A binder for this site on an oligopeptidase from Enterobacteriaceae had to suit two kinds of chemistry at once. The target's strands offered tyrosines, leucines and exposed glycine backbone, while the neighbouring loops mixed aromatic rings with acidic and basic side chains. Covering the nonpolar patches risked burying a charge without a partner.

Target sequence: MKNGYRYRYIYEPGCEYAIYQRQSALSEEWDVWETLLDANQRAAHSEFYTLGGLAITPDNTIMALAEDYLSRRQYGLRFRNLESGNWYPELLDNVAPEFVWANDSLTLYYVRKHKKTLLPYQVLAAHDWHSVIAR

Starting nanobody (VHH): QVQLVESGGGLVQAGGSLRLSCAASGFTIIRYPMHWYRQAPGKEREWVAAISPISGITHYADSVKGRFTISRDNAKNTVYLQMNSLKPEDTAVYYCNVILPFPDLRFRDYWGQGTQVTVSS

Here is the predicted structure of the unmutated complex.
């Protein structure tokens, strides 16, 4: 249980990937689960798909998702508003699968791979993506 | 407990072949994409090959296409890398990799300890 929610992932018969779900800890409907992500749908029409990470803000309102469609461990970060169900238009590409939300529920820390430097990576604050979404 | 153990590395002359194995325990390999990576001395770890869950669709880095083949034996819970037409540039430690989810939606990146491949000219 995390921030008042229970989390699970399940496999439907015949499906290659999991469906990721949550349920309020206060819910009396133990068999009712909200779907956060159906990885089968995300992988549809793609020859390769890896889910590298999934994280939700401490206030339970925004989901960050790291996905690799290219088989290169070069992830793209996408965001979904869990209150509206809408996806934000931003894509942060060329990231590592490690990321974490700050306690303010607005700032994401993530690692971007740098193609030209001998340095392995930089840690970047992604506060800007929240401002774009709020427009 | 999740564990990946690579084996099958060794010394081979250019043009030769080796087959690497990655024995997995603590999870079922058919459920997750499985990967091979390699790291040459003084270089960053680079991706080599991947096999998709269930359907087993394979992908390769351009540098190894046509020479390397990834496969798996689900009954043995083992992933293989068949390496043919080896070049000195293929000299590296080869690693098996998987990313697994946990009940709290934490994802963990697992690596084996690696197996050394040395290709002499």
């Amino acid at each position: 249980m995390k921030n008042g929610y229970r989390y699970r992932y399940i496999y439907e018969p015949g499906c290659e990937y999991a469906i990721y779900q949550r349920q309020s800890a206060l819910s009396e409907e133990w068999d009712v689960w909200e779907t956060l992500l159906d990885a089968n749908q995300r992988a549809a029409h793609s020859e390769f798909y890896t889910l590298g990470g999934l994280a939700i803000t401490p206030d339970n309102t925004i989901m960050a998702l790291a996905e690799d469609y290219l088989s290169r461990r070069q992830y793209g970060l996408r965001f979904r508003n869990l209150e509206s169900g809408n996806w934000y238009p931003e894509l942060l590409d060329n990231v590592a699968p490690e990321f974490v939300w700050a306690n303010d529920s607005l700032t994401l820390y993530y690692v971007r791979k740098h193609k030209k430097t001998l340095l392995p990576y930089q840690v970047l604050a992604a506060h800007d993506w929240h401002s774009v979404i709020a427009r | 407990q999740v564990q990946l153990v690579e084996s099958g590395g060794g010394l081979v002359q250019a043009g030769g072949s080796l087959r690497l194995s990655c024995a997995a325990s603590g999870f079922t390999i058919i459920r997750y994409p499985m990967h091979w990576y390699r790291q040459a001395p003084g270089k960053e770890r680079e991706w080599v090959a991947a096999i998709s869950p269930i359907s087993g669709i394979t992908h390769y880095a351009d540098s190894v296409k046509g020479r390397f083949t990834i496969s798996r034996d689900n009954a043995k819970n083992t992933v293989y890398l068949q390496m043919n037409s080896l070049k000195p540039e293929d000299t590296a430690v080869y690693y098996c990799n998987v990313i697994l989810p946990f009940p709290d939606l934490r994802f963990r990146d697992y690596w084996g300890q690696g197996t050394q491949v040395t290709v002499s000219s």

All structures and outcomes here were computed, with every judgement of binding drawn from a predicted interface score rather than a measurement. Numbering runs sequentially along each chain, not by an antibody scheme.

In the starting design, which served as the first lead, the binder's CDR3 lay across the target's strands, with F107 against target Y20 and L51 to L54. CDR1 touched target Y11 and F48, and CDR2 reached target E16, Y17, E47 and F48. Binder D109 and the framework residues Y37 and W111 met target R73.

## Step 1: I54A, I57S and D109Q

Together, I54A, I57S and D109Q gave a poorer predicted binder than the starting design. Binder I54 had rested against target E16 and D109 had formed a salt bridge with target R73, while I57 had no steady partner. The variant could not be placed reliably, perhaps because it gave up both nonpolar surface and a charge pair.

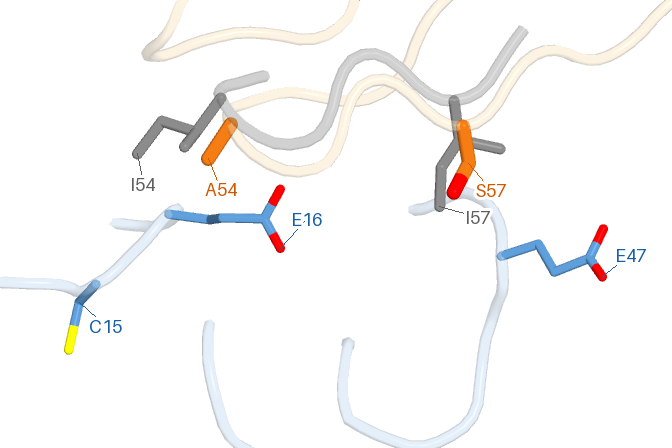
I54A and I57S near target C15, E16 and E47, with old side chains gray, new ones orange and target residues blue. These views use one predicted model apiece and draw its polar contacts as dashes; the description keeps to bonds found in a majority of the models.

## Step 2: P103E and L105Y

With P103E and L105Y in CDR3, the design was inferior by the score. Binder P103 had only grazed target Y7, R8 and Y9, and L105 had leaned on Y7. No dependable pose emerged to show whether the new charge, the loss of proline's rigidity or the larger ring mattered most.

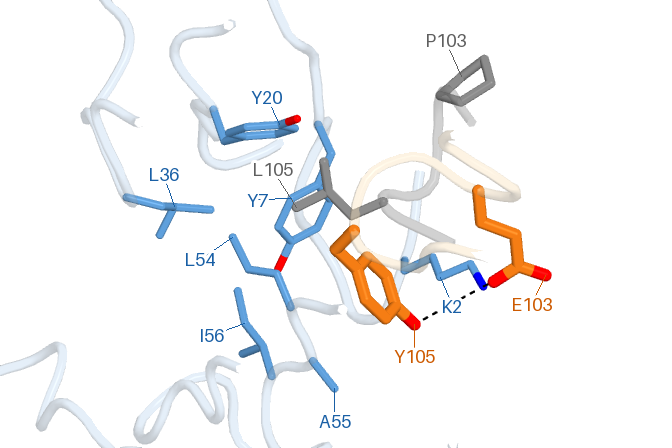
L105Y and P103E near target K2, Y7, Y20 and L54.

## Step 3: P33T, I99R and P103E

The modelled interface improved with P33T, I99R and P103E, and this design became the current lead. In CDR1, T33 replaced a glancing contact with packing against target F48 and a hydrogen bond to T50. In CDR3, I99 had hardly engaged the target, whereas R99 hydrogen-bonded to the backbone of target G52 and P97 and formed a salt bridge with E98, despite the like charge of target R73 nearby.

Binder E103 had no steady contact, so T33 and R99 were the likelier contributors. Its presence here also cast suspicion on L105Y in step 2.

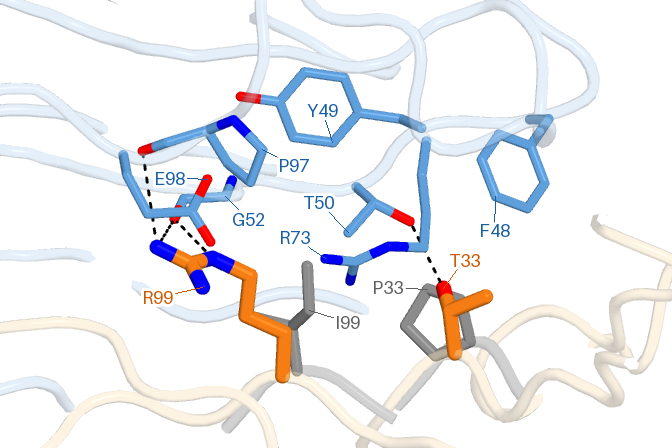
I99R and P33T among target F48, T50, G52, R73, P97 and E98.

## Step 4: T33P, R99I and P101S

Combining the reversions T33P and R99I with P101S was expected to reduce affinity. Binder S101 gained a backbone hydrogen bond to target Y9 and touched Y20. However, P33 could not hydrogen-bond to target T50, and I99 lost arginine's backbone bonds and its salt bridge to target E98, losses that probably outweighed the gain.

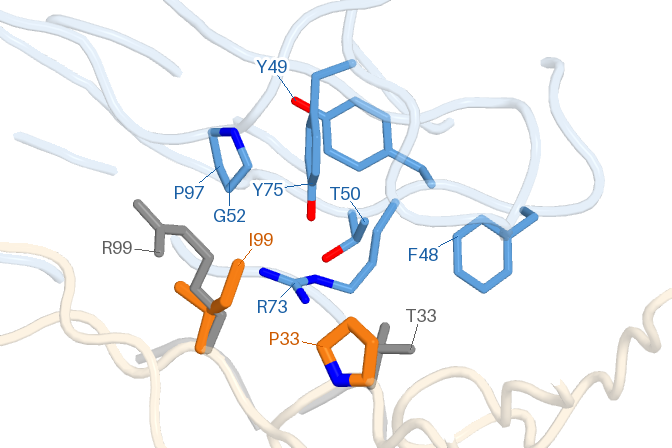
R99I and T33P near target F48, T50, G52, R73 and P97.

## Step 5: N97D and P101F

N97D and P101F produced a better predicted binder, and both were carried forward. Binder N97 had merely brushed target R73, but aspartate, similar in size and negatively charged, formed a salt bridge with it. F101 extended proline's contact with target Y9 to A18 and Y20, covering more of a nonpolar patch. Either substitution could have supplied the benefit.

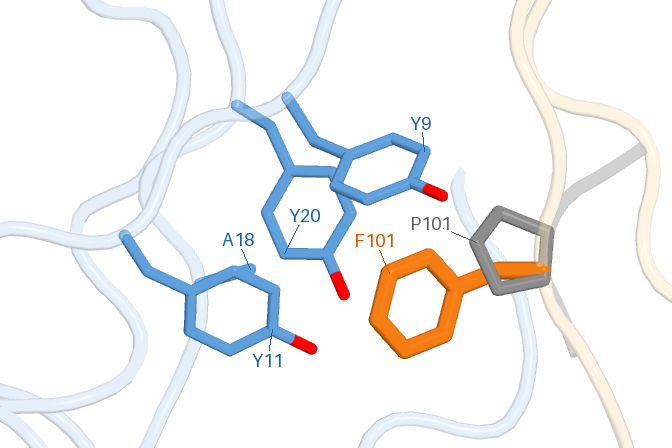
P101F beside target Y9, Y11, A18 and Y20.

## Step 6: P53H and F101W

After P53H and F101W, the modelled interface deteriorated sharply. Binder H53 touched target E16 and Y17 just as proline had. W101 kept target Y9 and Y20 but lost A18, and binder E103 slipped off Y9. These modest changes did not explain so large a fall, although the indole may have been too bulky.

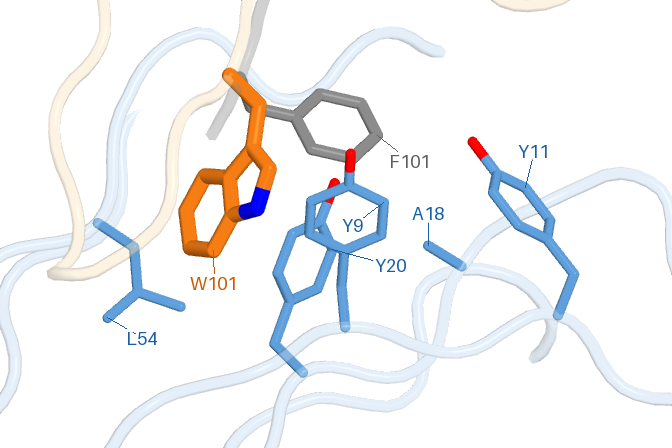
F101W beside target Y9, A18 and Y20.

## Step 7: S52M, V98L and F101W

A variant carrying S52M, V98L and F101W was far less likely to bind, by the model. Binder S52 had sat against target F48, V98 had grazed R73, and F101 had covered Y9, A18 and Y20. All three side chains grew, so crowding was plausible, but no reliable pose was available to confirm it. Tryptophan at 101 was common to this decline and the previous one.

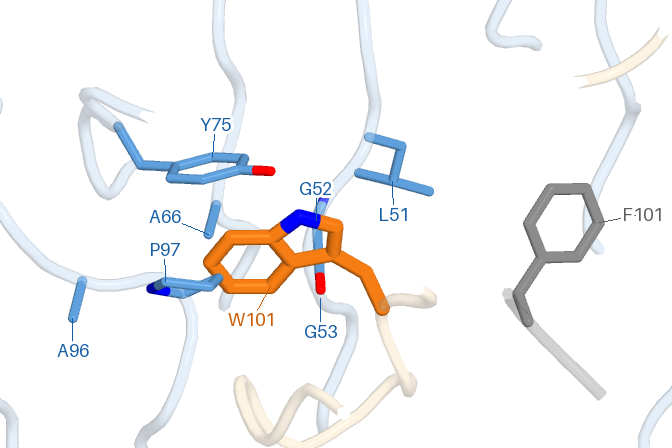
F101W laid onto the earlier design's pose, with target L51, G52, G53 and Y75 drawn.

## Step 8: R99G and D104L

R99G with D104L was far inferior by the score. Binder D104 had made only marginal contact with target K2, whereas R99 had linked target G52, P97 and E98. The model could not settle on a placement for the variant. Glycine removed the whole arginine side chain and probably loosened the loop, making it the stronger suspect.

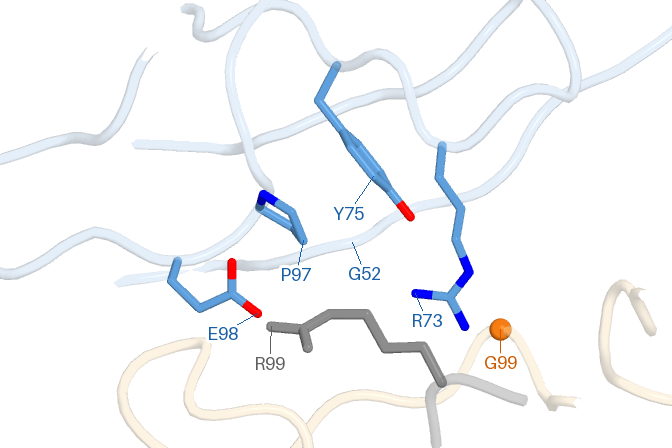
R99G laid onto the earlier design's pose, near target G52, P97 and E98.

## Step 9: S55D, F101S and E103L

Predicted binding fell steeply with S55D, F101S and E103L. Binder S55 had hydrogen-bonded to target E16, F101 had covered the Y9 and Y20 patch, and E103 had touched Y9. The variant's pose was too uncertain to read, but aspartate beside target E16 would be expected to repel it, and serine offered the tyrosines little nonpolar surface.

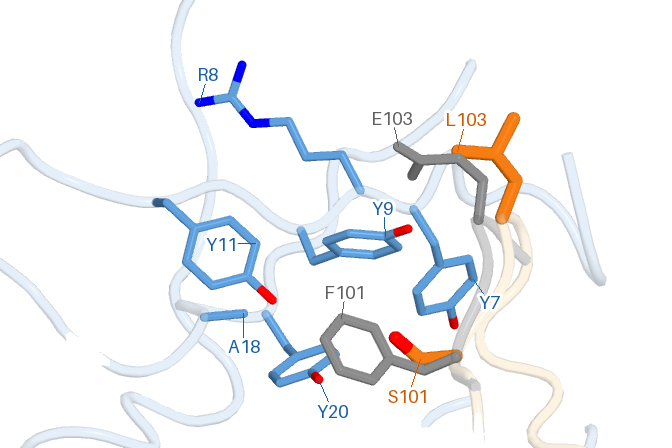
F101S and E103L near target R8, Y9, A18 and Y20.

## Step 10: I54R and R99I

I54R and R99I made a much poorer predicted binder. Although target E16 offered an opposite charge, binder R54 found no steady partner, and neighbouring S55 lost a hydrogen bond to E16. As in step 4, I99 only skimmed target G52, R73 and Y75, with no polar group to engage E98.

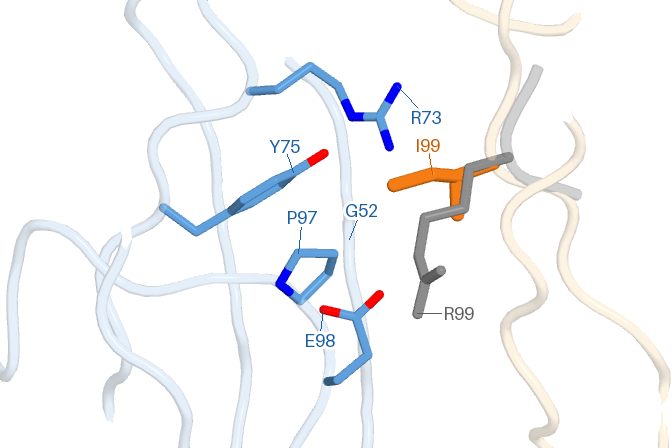
R99I near target G52, R73, Y75 and E98.

## Step 11: D97N, D104R and F107Y

The substitutions D97N, D104R and F107Y were expected to reduce affinity greatly. With no trustworthy pose, the possible causes remained inferences. Binder N97 lacked the charge that had paired with target R73, and R104 brought a positive charge near target K2. Y107 added a hydroxyl where phenylalanine had lain against target L51, G52, G53 and L54.

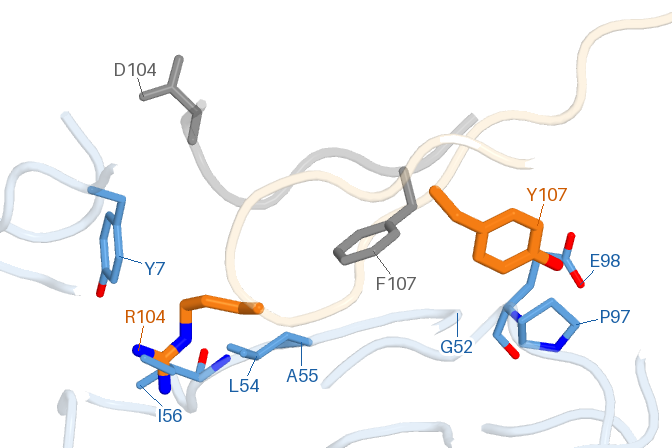
F107Y and D104R laid onto the earlier design's pose, near target Y7, G52 and L54.

## Step 12: I54L and F101V

The design with I54L and F101V was superior by the score and became the current lead. Binder L54 stayed against target E16 and added a backbone hydrogen bond to it. V101 gave up target A18 but kept Y9 and Y20, and its backbone bonded to Y9. Binder L105 also reached target Y20. A compact hydrophobic side chain at 101 may have let the loop sit closer, though I54L could equally have driven the gain.

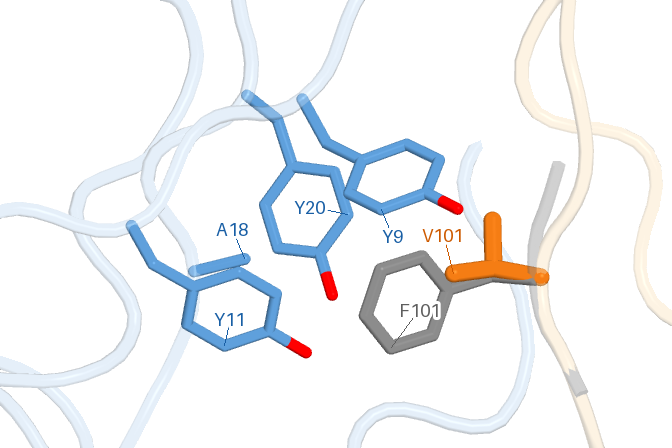
F101V beside target Y9, A18 and Y20.

## Step 13: F102Y and L105Y

The modelled interface deteriorated badly with F102Y and L105Y. Binder Y102 lost phenylalanine's faint contact with target Y9. L105 had nestled among target Y7, R8, Y9, Y20 and L54, but Y105 touched only K2 and Y7. The backbone hydrogen bonds of binder L54 and V101 also disappeared. Together with step 2, this suggested that tyrosine fitted poorly in leucine's niche.

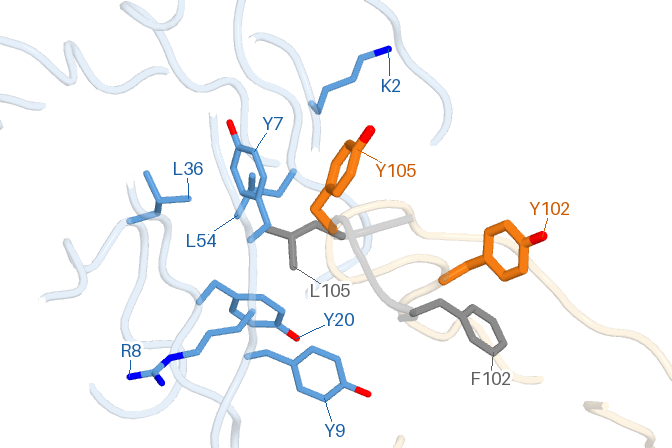
L105Y and F102Y near target K2, Y7, Y9, Y20 and L54.

## Step 14: S52N and H59W

By the model, S52N and H59W in CDR2 left the nanobody less likely to bind. Binder N52 traded serine's packing against target F48 for glancing contacts. W59 kept target F48 and S71 and added E47, but lost histidine's hydrogen bond to S71. The larger ring apparently did not repay those losses.

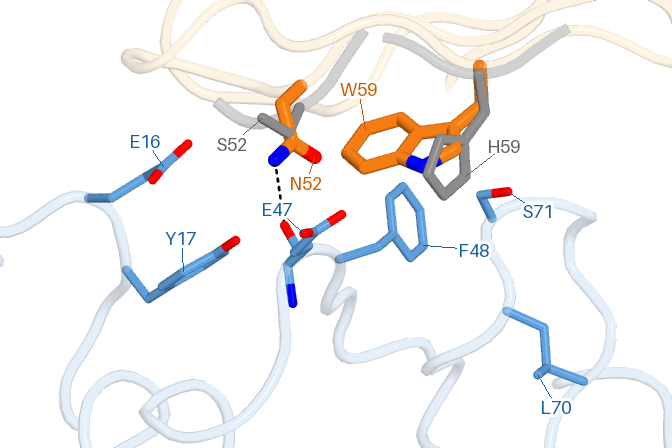
H59W and S52N near target E16, E47, F48 and S71.

## Step 15: T33Q and T58Y

T33Q and T58Y yielded a far poorer predicted binder. Binder position 58 had no steady contact before or after. The longer Q33 hydrogen-bonded to target E16, abandoning F48 and T50, and the pose shifted so that binder R31 lost target Y11 and C15. A new salt bridge from binder E44 to target R72 seemingly could not compensate.

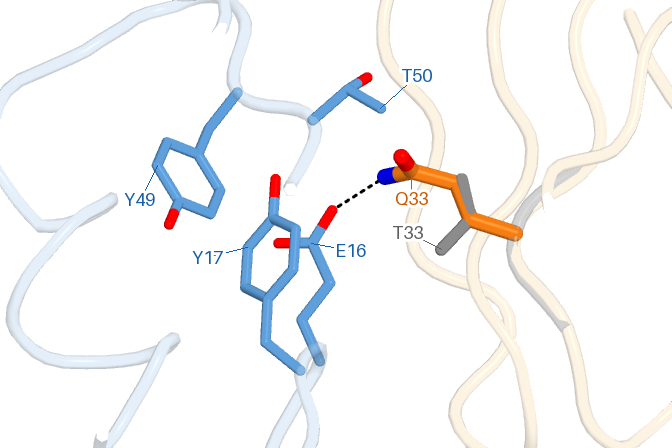
T33Q near target E16, Y17, Y49 and T50, with the old binder laid onto the new pose.

## Step 16: L54D and L105E

Introducing L54D and L105E made the design much inferior by the score. Binder L54 had lain against the acidic target E16, and L105 had occupied the largely nonpolar niche around target Y7, Y9 and Y20. The model found no convincing arrangement, plausibly because one carboxylate faced a like charge and the other would have to shed water to be buried.

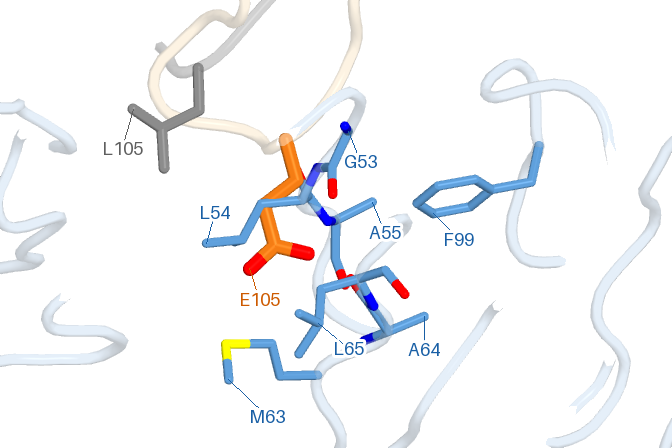
L105E laid onto the earlier design's pose, near target G53, L54 and A55.

## Step 17: A50T and R99Y

A large drop in predicted affinity followed A50T and R99Y. Binder position 50 remained marginal, near target F48. Y99 lay against target T50, G52 and R73 and hydrogen-bonded to Y75, but lacked arginine's bond to the G52 backbone and salt bridge to E98. The pose shifted, costing binder R31 and T33 contacts. Like isoleucine and glycine, tyrosine appeared unable to replace arginine here.

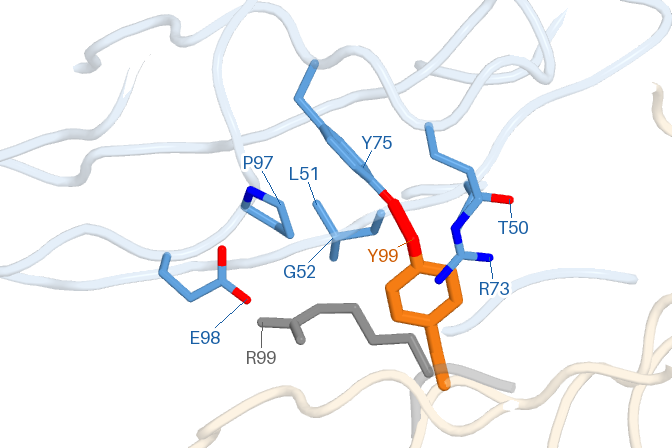
R99Y among target T50, G52, R73, Y75 and E98.

## Step 18: L54R and V101S

With L54R and V101S, the nanobody was a poorer predicted binder than the current lead. Binder R54 hydrogen-bonded to the backbone of target C15, while binder R31 lost its bond there, and again no salt bridge formed with target E16. S101 hydrogen-bonded to target Y20 but let go of Y9, and binder L105 lost Y20. The new polar contacts seemed largely to displace existing ones.

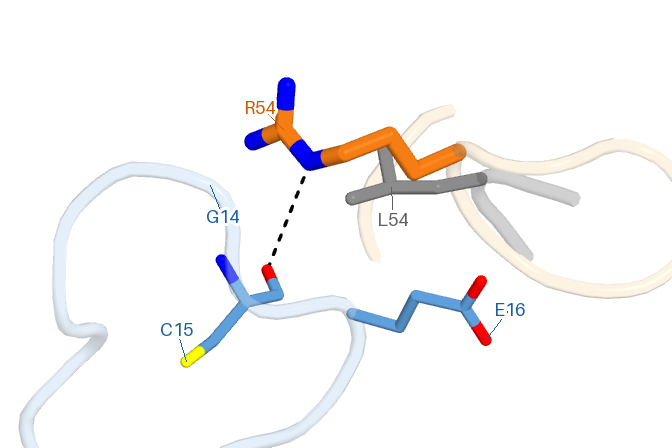
L54R near target G14, C15 and E16.

## What this target wanted from a binder

The best design was the one from step 12, carrying P33T, I54L, N97D, I99R, P101V and P103E. It was a far better predicted binder than the start, although its modelled interface was only moderately confident.

Final sequence: QVQLVESGGGLVQAGGSLRLSCAASGFTIIRYTMHWYRQAPGKEREWVAAISPLSGITHYADSVKGRFTISRDNAKNTVYLQMNSLKPEDTAVYYCDVRLVFEDLRFRDYWGQGTQVTVSS

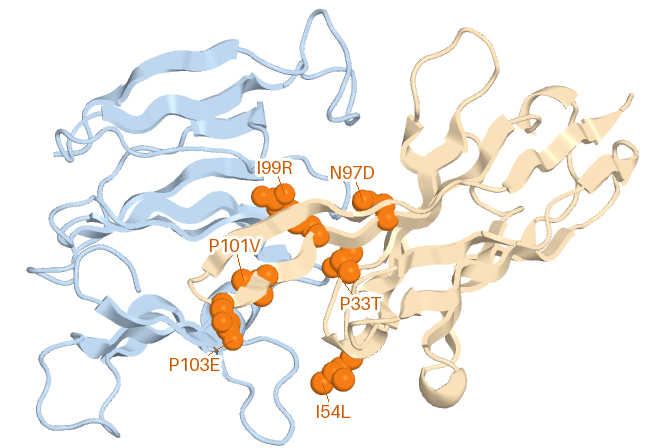
The whole final complex, with the target pale blue, the binder pale orange and side chains that differ from the start as orange spheres.

No substitution was tested alone, so the preferences at individual positions were inferred. The predictions favored a CDR3 that matched the target's charges, with arginine at binder 99 reaching target E98 and the G52 backbone, and aspartates at 97 and 109 pairing with target R73. Over the strands they favored nonpolar side chains: valine or phenylalanine at binder 101 against target Y9 and Y20, leucine at 105 in the adjoining niche, and phenylalanine at 107 across target L51 to L54.

Around the target's loops, the predictions favored small polar residues at binder 33 and 52, with T33 bonding to target T50 and both touching F48. They also favored histidine at 59 for target S71, and leucine or isoleucine at 54 followed by serine at 55 beside target E16.

The model disfavored designs that replaced binder R99, put a charge at 54 or an acid at 55, placed tryptophan or serine at 101, or used tyrosine or glutamate at 105.